Mutations in an antibody Fv against a cytidyltransferase-like protein

The target was a cytidyltransferase-like domain-containing protein from the Patescibacteria group: MKKTGMVFGVFDCLHEGHKYFLAEAAKQCDELFVVVATDEVVEELKGHYPERTYENRVGALKVFNARFQVLPGDEIVGSWEVFEKVRPDIVFLGYDQEAIAEELRQRKMPFLFLDAHHPERYKSSLMHLE

The starting VH and VL, each numbered sequentially along its chain, were: VH: QVQLVQSGAEVKKPGSSVKVSCKASGYTLSDYQTHWVRQAPGQGLEWIGYIVAVIDRIEYNQKFKDKATITADESTNTAYMELSSLRSEDTAVYYCARGGSGFAYWGQGTLVTVSS VL: DIQMTQSPSTLSASVGDRVTITCSASSSVIAVHWYQQKPGKAPKLLIYTTDDLASGVPARFSGSGSGTEFTLTISSLQPDDFATYYCHQDLSDEWTFGQGTKVEVK

Modelled complex:
């Protein structure tokens, strides 16, 4: 049975914490969609641009795992149009993504927290909601 | 406070079954994996399986696939593991644990003793 | 599946000693976790994702490693540290513990 997973983040300067999270997510599904916030959305949410461009951040993700299905995040913060492009079977969340969890609860979409301990490894994930 | 509380110790005869409960408090069970781990007397830790309750995904260690049945009840925030066709070698402490970057939260353990 | 082999199986040490326990994976893993267990108690998470201290764990504990070789270090052994230690990987299809290392009084 083929299962699709989805994760959200900025994934700026891909580090071991990102890689652990992504590896855990990929292990629990057959296809992983990695939704990457665009440079403009990051600036809107955080007040500054990411250190690496969207293109560079996507490139690093594909070097780490060429099978990732990378998508740009929504142009309009809070629209969740990505779910019309791909309806995942499950969303994987870092500890700092509680706001996404609340949205998923309202939509009755399955999710699972993968990491509840260490903010440095998943900090980029909070940025497109707050 | 995150806590996992398991059902009490059981003494069982060979051939019977036992169902161990693991009640979660301080968090929603279906938001995390729930794992089961056993430890036979004087032995190391041995992973049995896990459940992702929200999508009813259950994975087993192949060794336990025909021995253990893992379930969850979201309405009572409780996970269960049933062991069937008990034998003396099934005597062990059985733990539940919450997944997520290692197991930070464990139940207190349930001793299952199988003796004739 | 990935096998985790700990070394040594038993270690005799005195209070104040620097203790190092190794964990070898049969193939490369991204990270390992470390647990302490005392008789009659559930395991306690010490280190997660190789080098991150779990909540409430004293700073004398540290972890390091990558690939197939990982270590747990206790910089100055305390009386509370005599216990059995397990490494753990959760990145293969099976969640695998090492066989354990018992740290006992010399």
């Amino acid at each position: 049975m083929k299962k699709t997973g989805m994760v959200f983040g900025v994934f700026d300067c891909l580090h071991e914490g990102h890689k652990y999270f992504l590896a855990e997510a990929a292990k629990q599904c057959d296809e992983l969609f990695v939704v990457v916030a665009t440079d403009e959305v990051v600036e809107e949410l955080k007040g500054h641009y990411p250190e690496r461009t969207y293109e560079n951040r996507v490139g690093a993700l594909k070097v780490f795992n060429a099978r990732f299905q990378v998508l740009p995040g929504d142009e309009i913060v809070g629209s969740w149009e990505v779910f019309e492009k791909v309806r995942p079977d499950i969303v994987f969340l870092g500890y700092d993504q509680e706001a996404i969890a609340e949205e998923l609860r309202q939509r009755k979409m399955p999710f699972l927290f993968l990491d509840a301990h260490h903010p440095e490894r998943y900090k980029s994930s909070l940025m497109h909601l707050e | 406070q995150v806590q996992l509380v398991q059902s009490g110790a059981e003494v069982k005869k060979p051939g019977s079954s036992v169902k161990v409960s693991c009640k979660a408090s301080g968090y929603t069970l279906s938001d995390y994996q729930t794992h089961w781990v056993r430890q036979a007397p004087g032995q190391g830790l041995e992973w049995i399986g896990y459940i992702v309750a929200v999508i009813d995904r259950i994975e087993y260690n192949q060794k336990f696939k025909d021995k253990a049945t893992i379930t969850a009840d979201e309405s009572t925030n409780t996970a269960y593991m049933e062991l069937s066709s008990l034998r003396s070698e099934d005597t062990a402490v059985y733990y539940c644990a919450r997944g997520g970057s290692g197991f930070a939260y464990w139940g207190q353990g349930t001793l299952v003793t199988v003796s004739s | 599946d990935i096998q985790m082999t700990q070394s040594p199986s038993t270690l005799s040490a005195s209070v104040g000693d620097r203790v190092t326990i190794t964990c070898s994976a049969s193939s490369s893993v991204i990270a390992v976790h470390w647990y302490q267990q005392k008789p009659g108690k559930a395991p306690k998470l010490l280190i997660y994702t190789t080098d991150d201290l779990a909540s409430g764990v004293p700073a004398r504990f540290s972890g390091s490693g990558s690939g197939t070789e990982f270590t747990l270090t206790i910089s100055s052994l305390q009386p509370d540290d005599f216990a059995t230690y397990y490494c753990h990987q959760d990145l293969s299809d099976e969640w695998t513990f090492g066989q354990g290392t018992k740290v006992e009084v010399k």

All structures and effects on binding described here were computed predictions, not measurements.

The first design had glutamate in place of VH Asp31, glycine in place of VL Asp90 and leucine in place of VL Asp93. It ranked far lower than the starting sequence and could not be placed reliably on the target. VH Asp31 had formed a salt bridge with target Arg105, lain against Phe111 and Phe113, and shared a backbone hydrogen bond with the latter. VL Asp90 had hydrogen-bonded to target Tyr20, while VL Asp93 only grazed target Lys27. The loss could not be assigned to any one mutation.

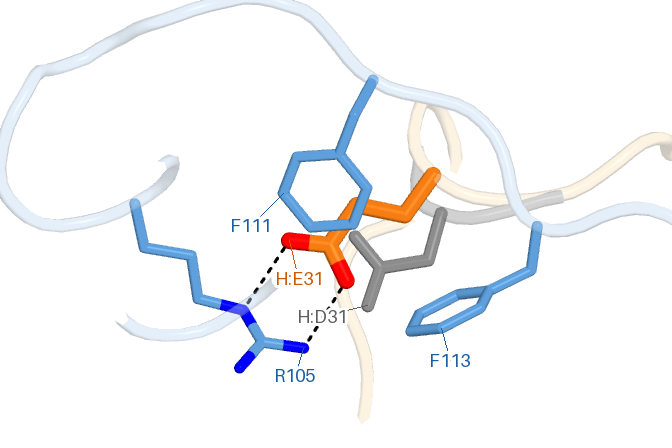
Glutamate (orange) in place of VH Asp31 (gray), with target Arg105, Phe111 and Phe113 (blue). In every panel, a dashed line is a polar contact in that particular model; the description keeps to bonds found in a majority of the models.

Alanine in place of VH Ser101, phenylalanine in place of VL Ile30 and valine in place of VL Leu91 were together predicted to impair binding severely. The serine had made a backbone hydrogen bond with target Leu114, and both VL residues had rested against target Tyr20, the leucine also reaching Glu24. Reshaping the surface around that tyrosine may have spoiled the fit, but no dependable complex emerged to show it.

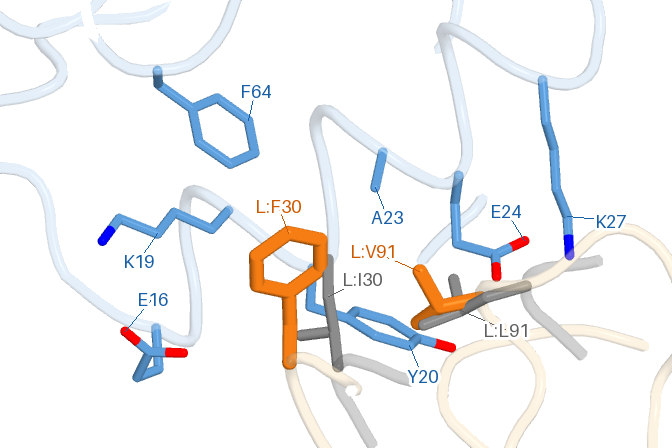
Phenylalanine in place of VL Ile30 and valine in place of VL Leu91, near target Tyr20 and Glu24.

A design with valine in place of VL Ile30, asparagine in place of VL Asp51 and alanine in place of VL Asp90 ranked far lower, its position on the target uncertain. VL Asp51 had made no consistent contact. The other two mutations shortened side chains that met target Tyr20, making them the likelier causes.

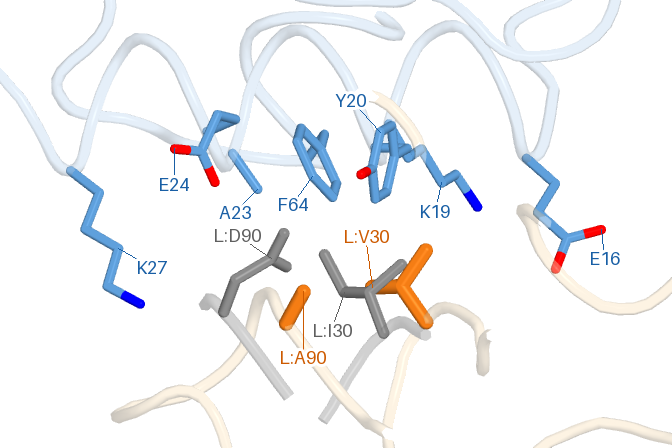
Valine in place of VL Ile30 and alanine in place of VL Asp90, near target Tyr20, Glu24 and Lys27.

Arginine in place of VH Tyr32 was expected to hurt badly on its own. The tyrosine had lain against target Phe113 and Ala116, and without it no convincing complex was modelled. A flexible, charged side chain was probably a poor substitute for a ring on this nonpolar patch.

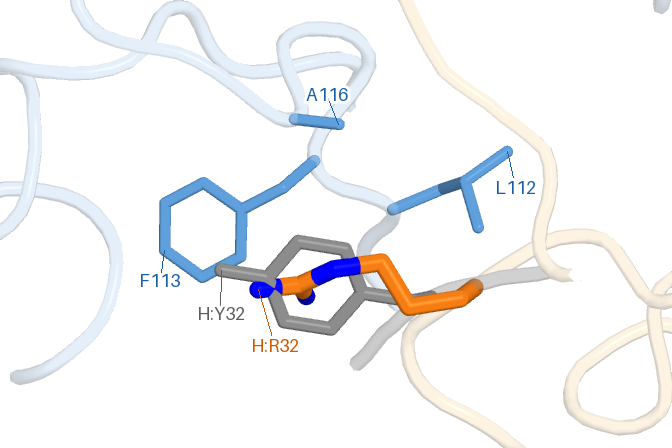
Arginine in place of VH Tyr32, with target Leu112, Phe113 and Ala116.

Isoleucine in place of VL Val29 was predicted to improve binding. Neither residue touched the target consistently, but neighbouring VL Ile30 gained a contact with target Phe64, so the extra carbon may have acted by adjusting the loop. This design became the parent sequence, the base for further mutations and comparisons.

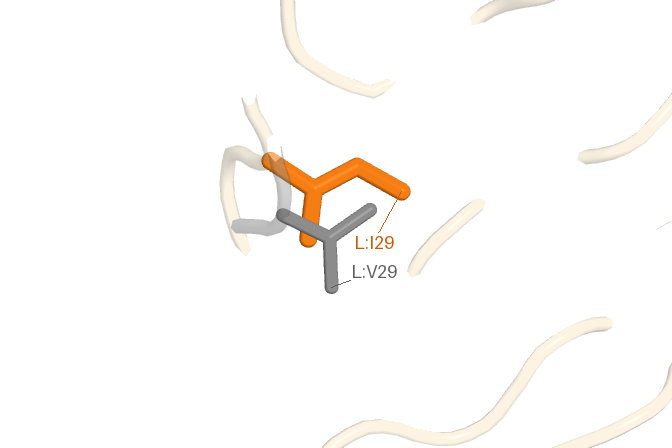
Isoleucine in place of VL Val29, with no target residue near enough to draw.

Glycine in place of VL Asp90, now tried alone, ranked far lower than the parent sequence. The aspartate had pressed against target Tyr20 and hydrogen-bonded to it, with a further bond to Lys27 involving the backbone. Glycine offered only a backbone hydrogen bond to target Tyr20. Contacts also shifted elsewhere: VH Gln33 switched from target Gln28 to Glu24, VH Ile55 lost target Pro110, and VL Ile30 lost target Phe64. The aspartate's hold apparently outweighed any cost of sitting near the negative charge of target Glu24.

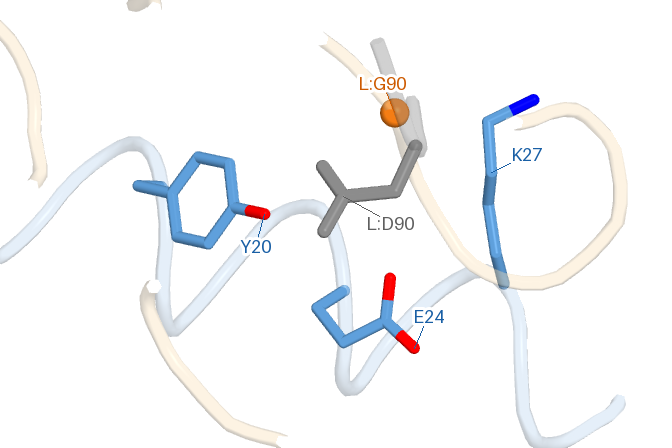
Glycine in place of VL Asp90, with target Tyr20, Glu24 and Lys27.

Combining valine in place of VH Gly99, asparagine in place of VL Leu91 and tyrosine in place of VL Trp95 was predicted to be very harmful, and left the binding mode unresolved. The glycine had only brushed target Ala116, as the tryptophan had Glu24 and Lys27. A polar replacement for the leucine beside target Tyr20 could have been responsible, as could a branched residue constraining the VH loop.

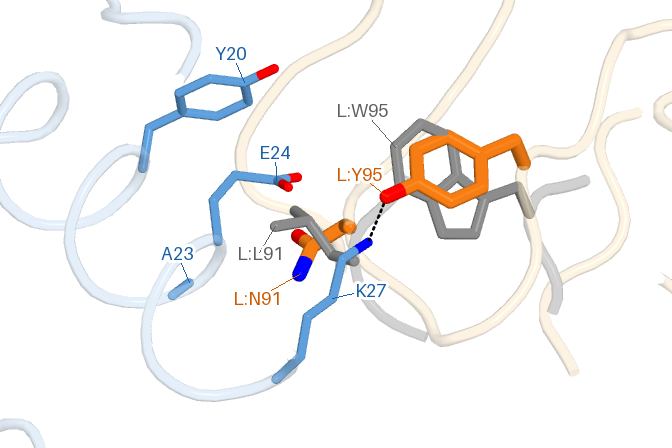
Asparagine in place of VL Leu91 and tyrosine in place of VL Trp95, near target Tyr20, Glu24 and Lys27.

With proline in place of VH Ile55, the design ranked far lower and had no trustworthy placement. The isoleucine had made nonpolar contacts with target Ile90 and Pro110. Proline has less reach and restricts the backbone, and either property might have disrupted this part of CDR-H2.

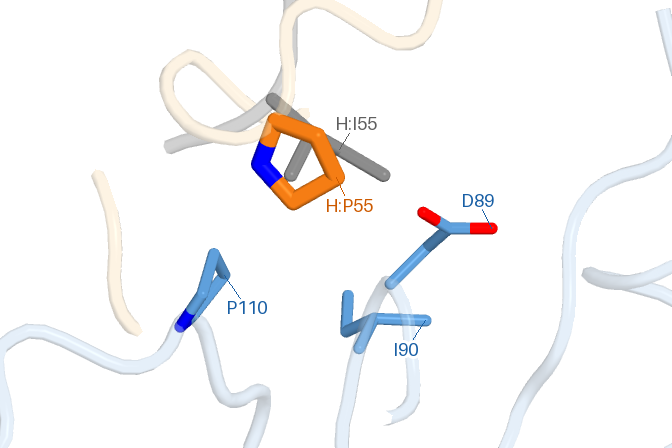
Proline in place of VH Ile55, overlaid on the parent's pose, with target Asp89, Ile90 and Pro110.

Tyrosine in place of VL Leu91 was expected to hurt binding. Where leucine had fitted against target Tyr20 and Glu24, tyrosine made only a backbone hydrogen bond with Lys27. The larger, rigid ring seemed unable to use the same space.

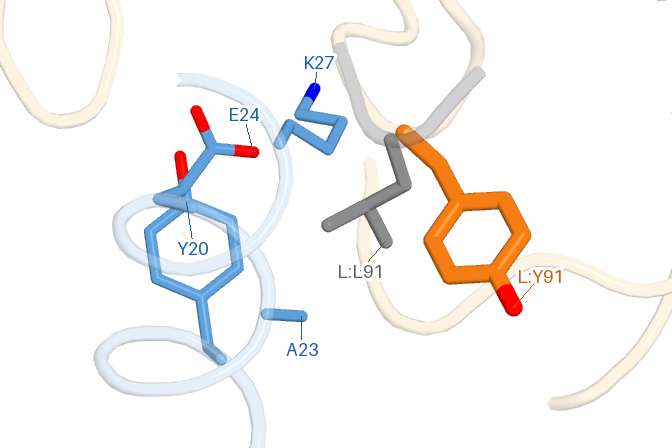
Tyrosine in place of VL Leu91, with target Tyr20, Ala23, Glu24 and Lys27.

Tryptophan in place of VH Ser101 was predicted to impair binding greatly. Serine had made backbone hydrogen bonds with target Leu114 and His117. Tryptophan still bonded to both and also lay against target Tyr20, Phe21, Leu114 and Asp115. These richer contacts did not explain the result, although crowding was a possibility.

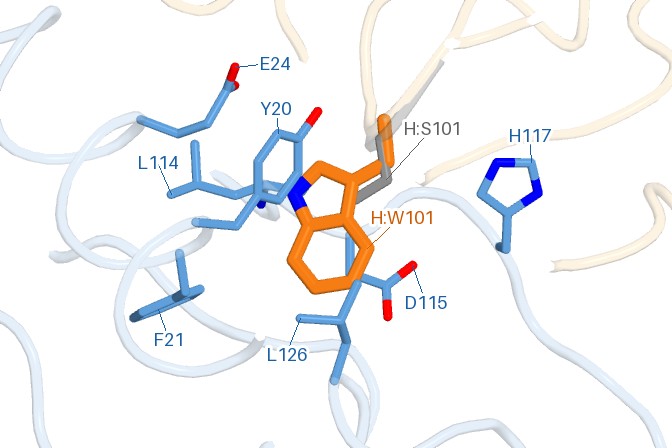
Tryptophan in place of VH Ser101, among target Tyr20, Phe21, Leu114, Asp115 and His117.

Serine in place of VL Asp90 ranked far lower, yielding no reliable complex. Although serine can form hydrogen bonds, it is shorter than aspartate and uncharged. Together with the glycine result, this suggested that target Tyr20 was best served by the carboxylate's reach and strength as an acceptor.

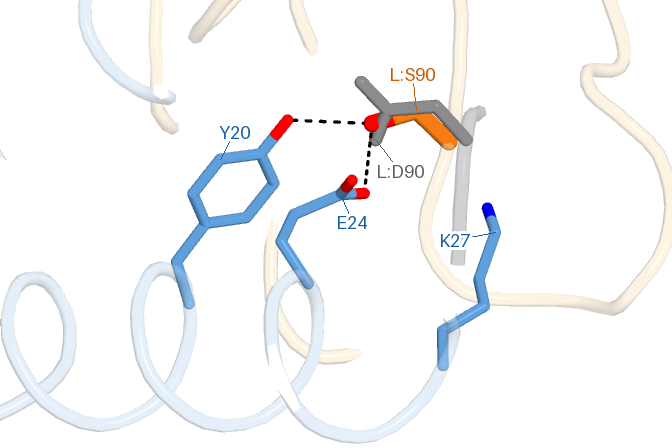
Serine in place of VL Asp90, with target Tyr20, Glu24 and Lys27.

Serine in place of VL Thr49 was predicted to be highly harmful. The threonine had sat against target Tyr20, and removing just its methyl group left the docking uncertain. Packing around that ring appeared to tolerate very little loss.

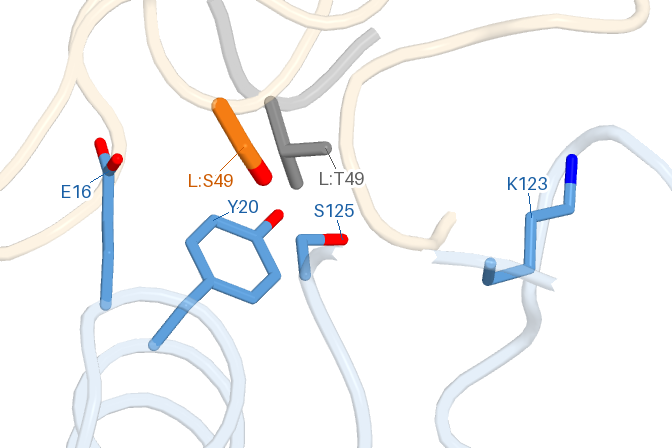
Serine in place of VL Thr49, with target Glu16, Tyr20, Lys123 and Ser125.

Glutamate in place of VL Asp52 was predicted to be harmless but brought no gain, and was not kept. The aspartate had formed a salt bridge with target Lys123, whereas glutamate found no steady partner. That bridge therefore seemed to contribute little.

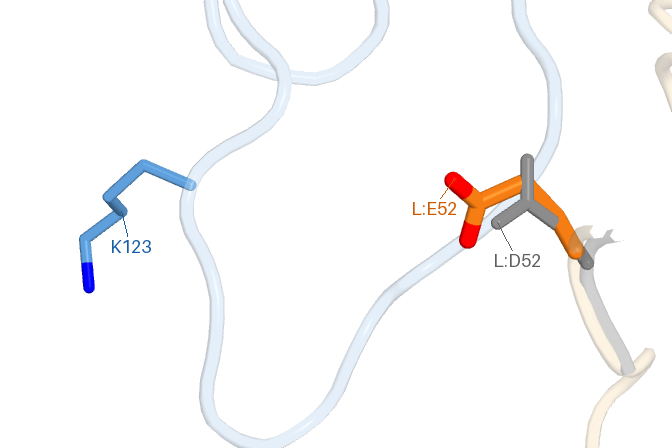
Glutamate in place of VL Asp52, with target Lys123.

Threonine in place of VH Ser30, leucine in place of VH Arg57 and asparagine in place of VL Asp52 were together expected to help, and all three entered the parent sequence. Threonine skimmed target Phe111 and Leu112 as serine had. Leucine stayed against target Gln28 but lacked arginine's hydrogen bond to its backbone. Asparagine gave up the salt bridge for glancing contact with target Lys123 and Ser124, and elsewhere VH Ile55 gained contact with target Lys3. Removing a positive charge from a loop near that lysine may have been favorable, but no mutation could be credited individually.

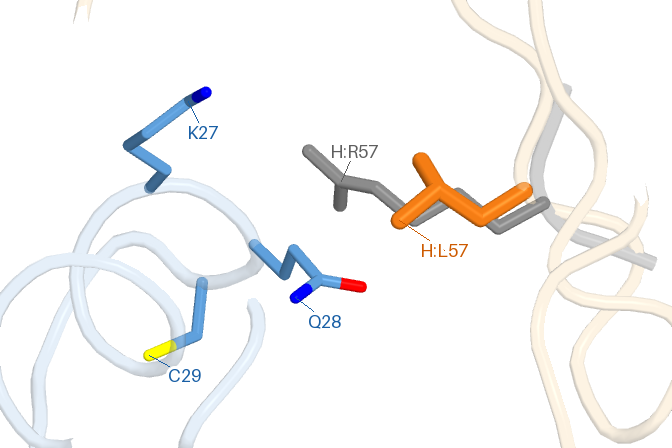
Leucine in place of VH Arg57, with target Lys27, Gln28 and Cys29.

Threonine in place of VL Ser55 ranked about level with the new parent sequence and was not carried forward. Serine's faint contact with target Glu120 disappeared, apparently at no cost.

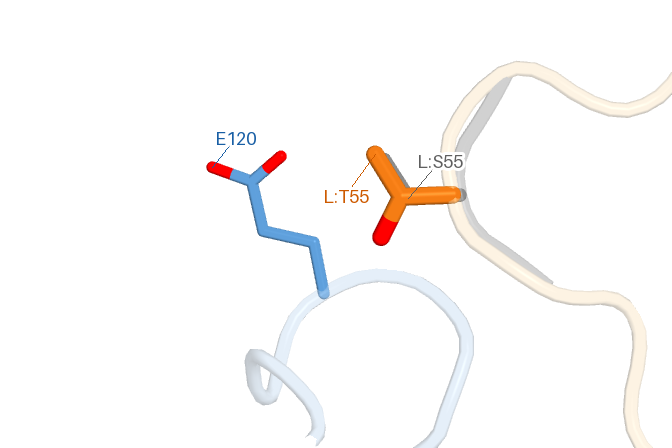
Threonine in place of VL Ser55, with target Glu120.

Aspartate in place of VL Trp95 was predicted to improve binding and was kept. The bulky tryptophan had scarcely met target Glu24 and Lys27, whereas aspartate formed a salt bridge with that lysine. This charge pairing probably explained the gain, which came even though VL Leu91 lost its contact with target Glu24.

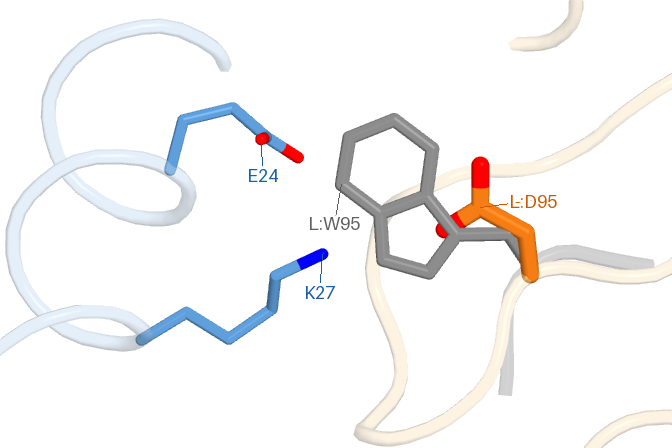
Aspartate in place of VL Trp95, with target Glu24 and Lys27.

That design was the best overall and ranked far higher than the start, with a confidently predicted interface. It carried VH Thr30 and Leu57 together with VL Ile29, Asn52 and Asp95: VH: QVQLVQSGAEVKKPGSSVKVSCKASGYTLTDYQTHWVRQAPGQGLEWIGYIVAVIDLIEYNQKFKDKATITADESTNTAYMELSSLRSEDTAVYYCARGGSGFAYWGQGTLVTVSS VL: DIQMTQSPSTLSASVGDRVTITCSASSSIIAVHWYQQKPGKAPKLLIYTTDNLASGVPARFSGSGSGTEFTLTISSLQPDDFATYYCHQDLSDEDTFGQGTKVEVK

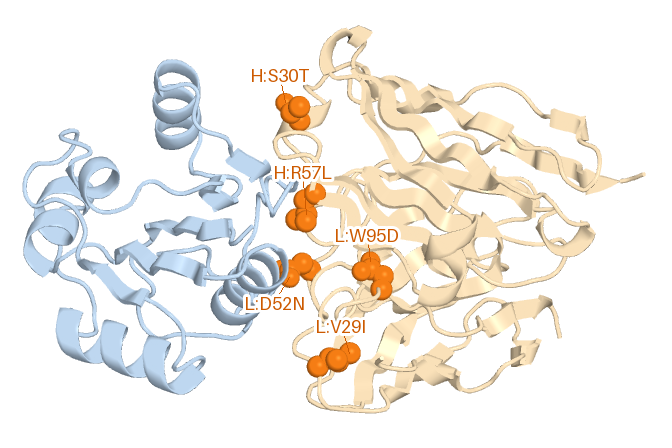
The final complex, with the target pale blue, the binder pale orange and side chains that differ from the start as orange spheres.

Overall, the predictions favored a snug enclosure for target Tyr20, with hydrogen bonds from VL His33 and Asp90 and nonpolar contact from VL Ile30, Ala31, Thr49 and Leu91. They also favored isoleucine at VL 29, just behind the interface, and aspartate at VL 95, facing target Lys27. In VH, the preferred design kept aromatic Tyr32 against target Phe113 and Ala116, aliphatic Ile55 against target Ile90 and Pro110, and small Ser101 beside the backbone of target Leu114. VH Asp31 remained paired with target Arg105, though it was never tested alone. The changes to avoid, by these predictions, were trimming VL Asp90 or Thr49, placing a large ring at VL 91 or VH 101, and putting arginine at VH 32 or proline at VH 55.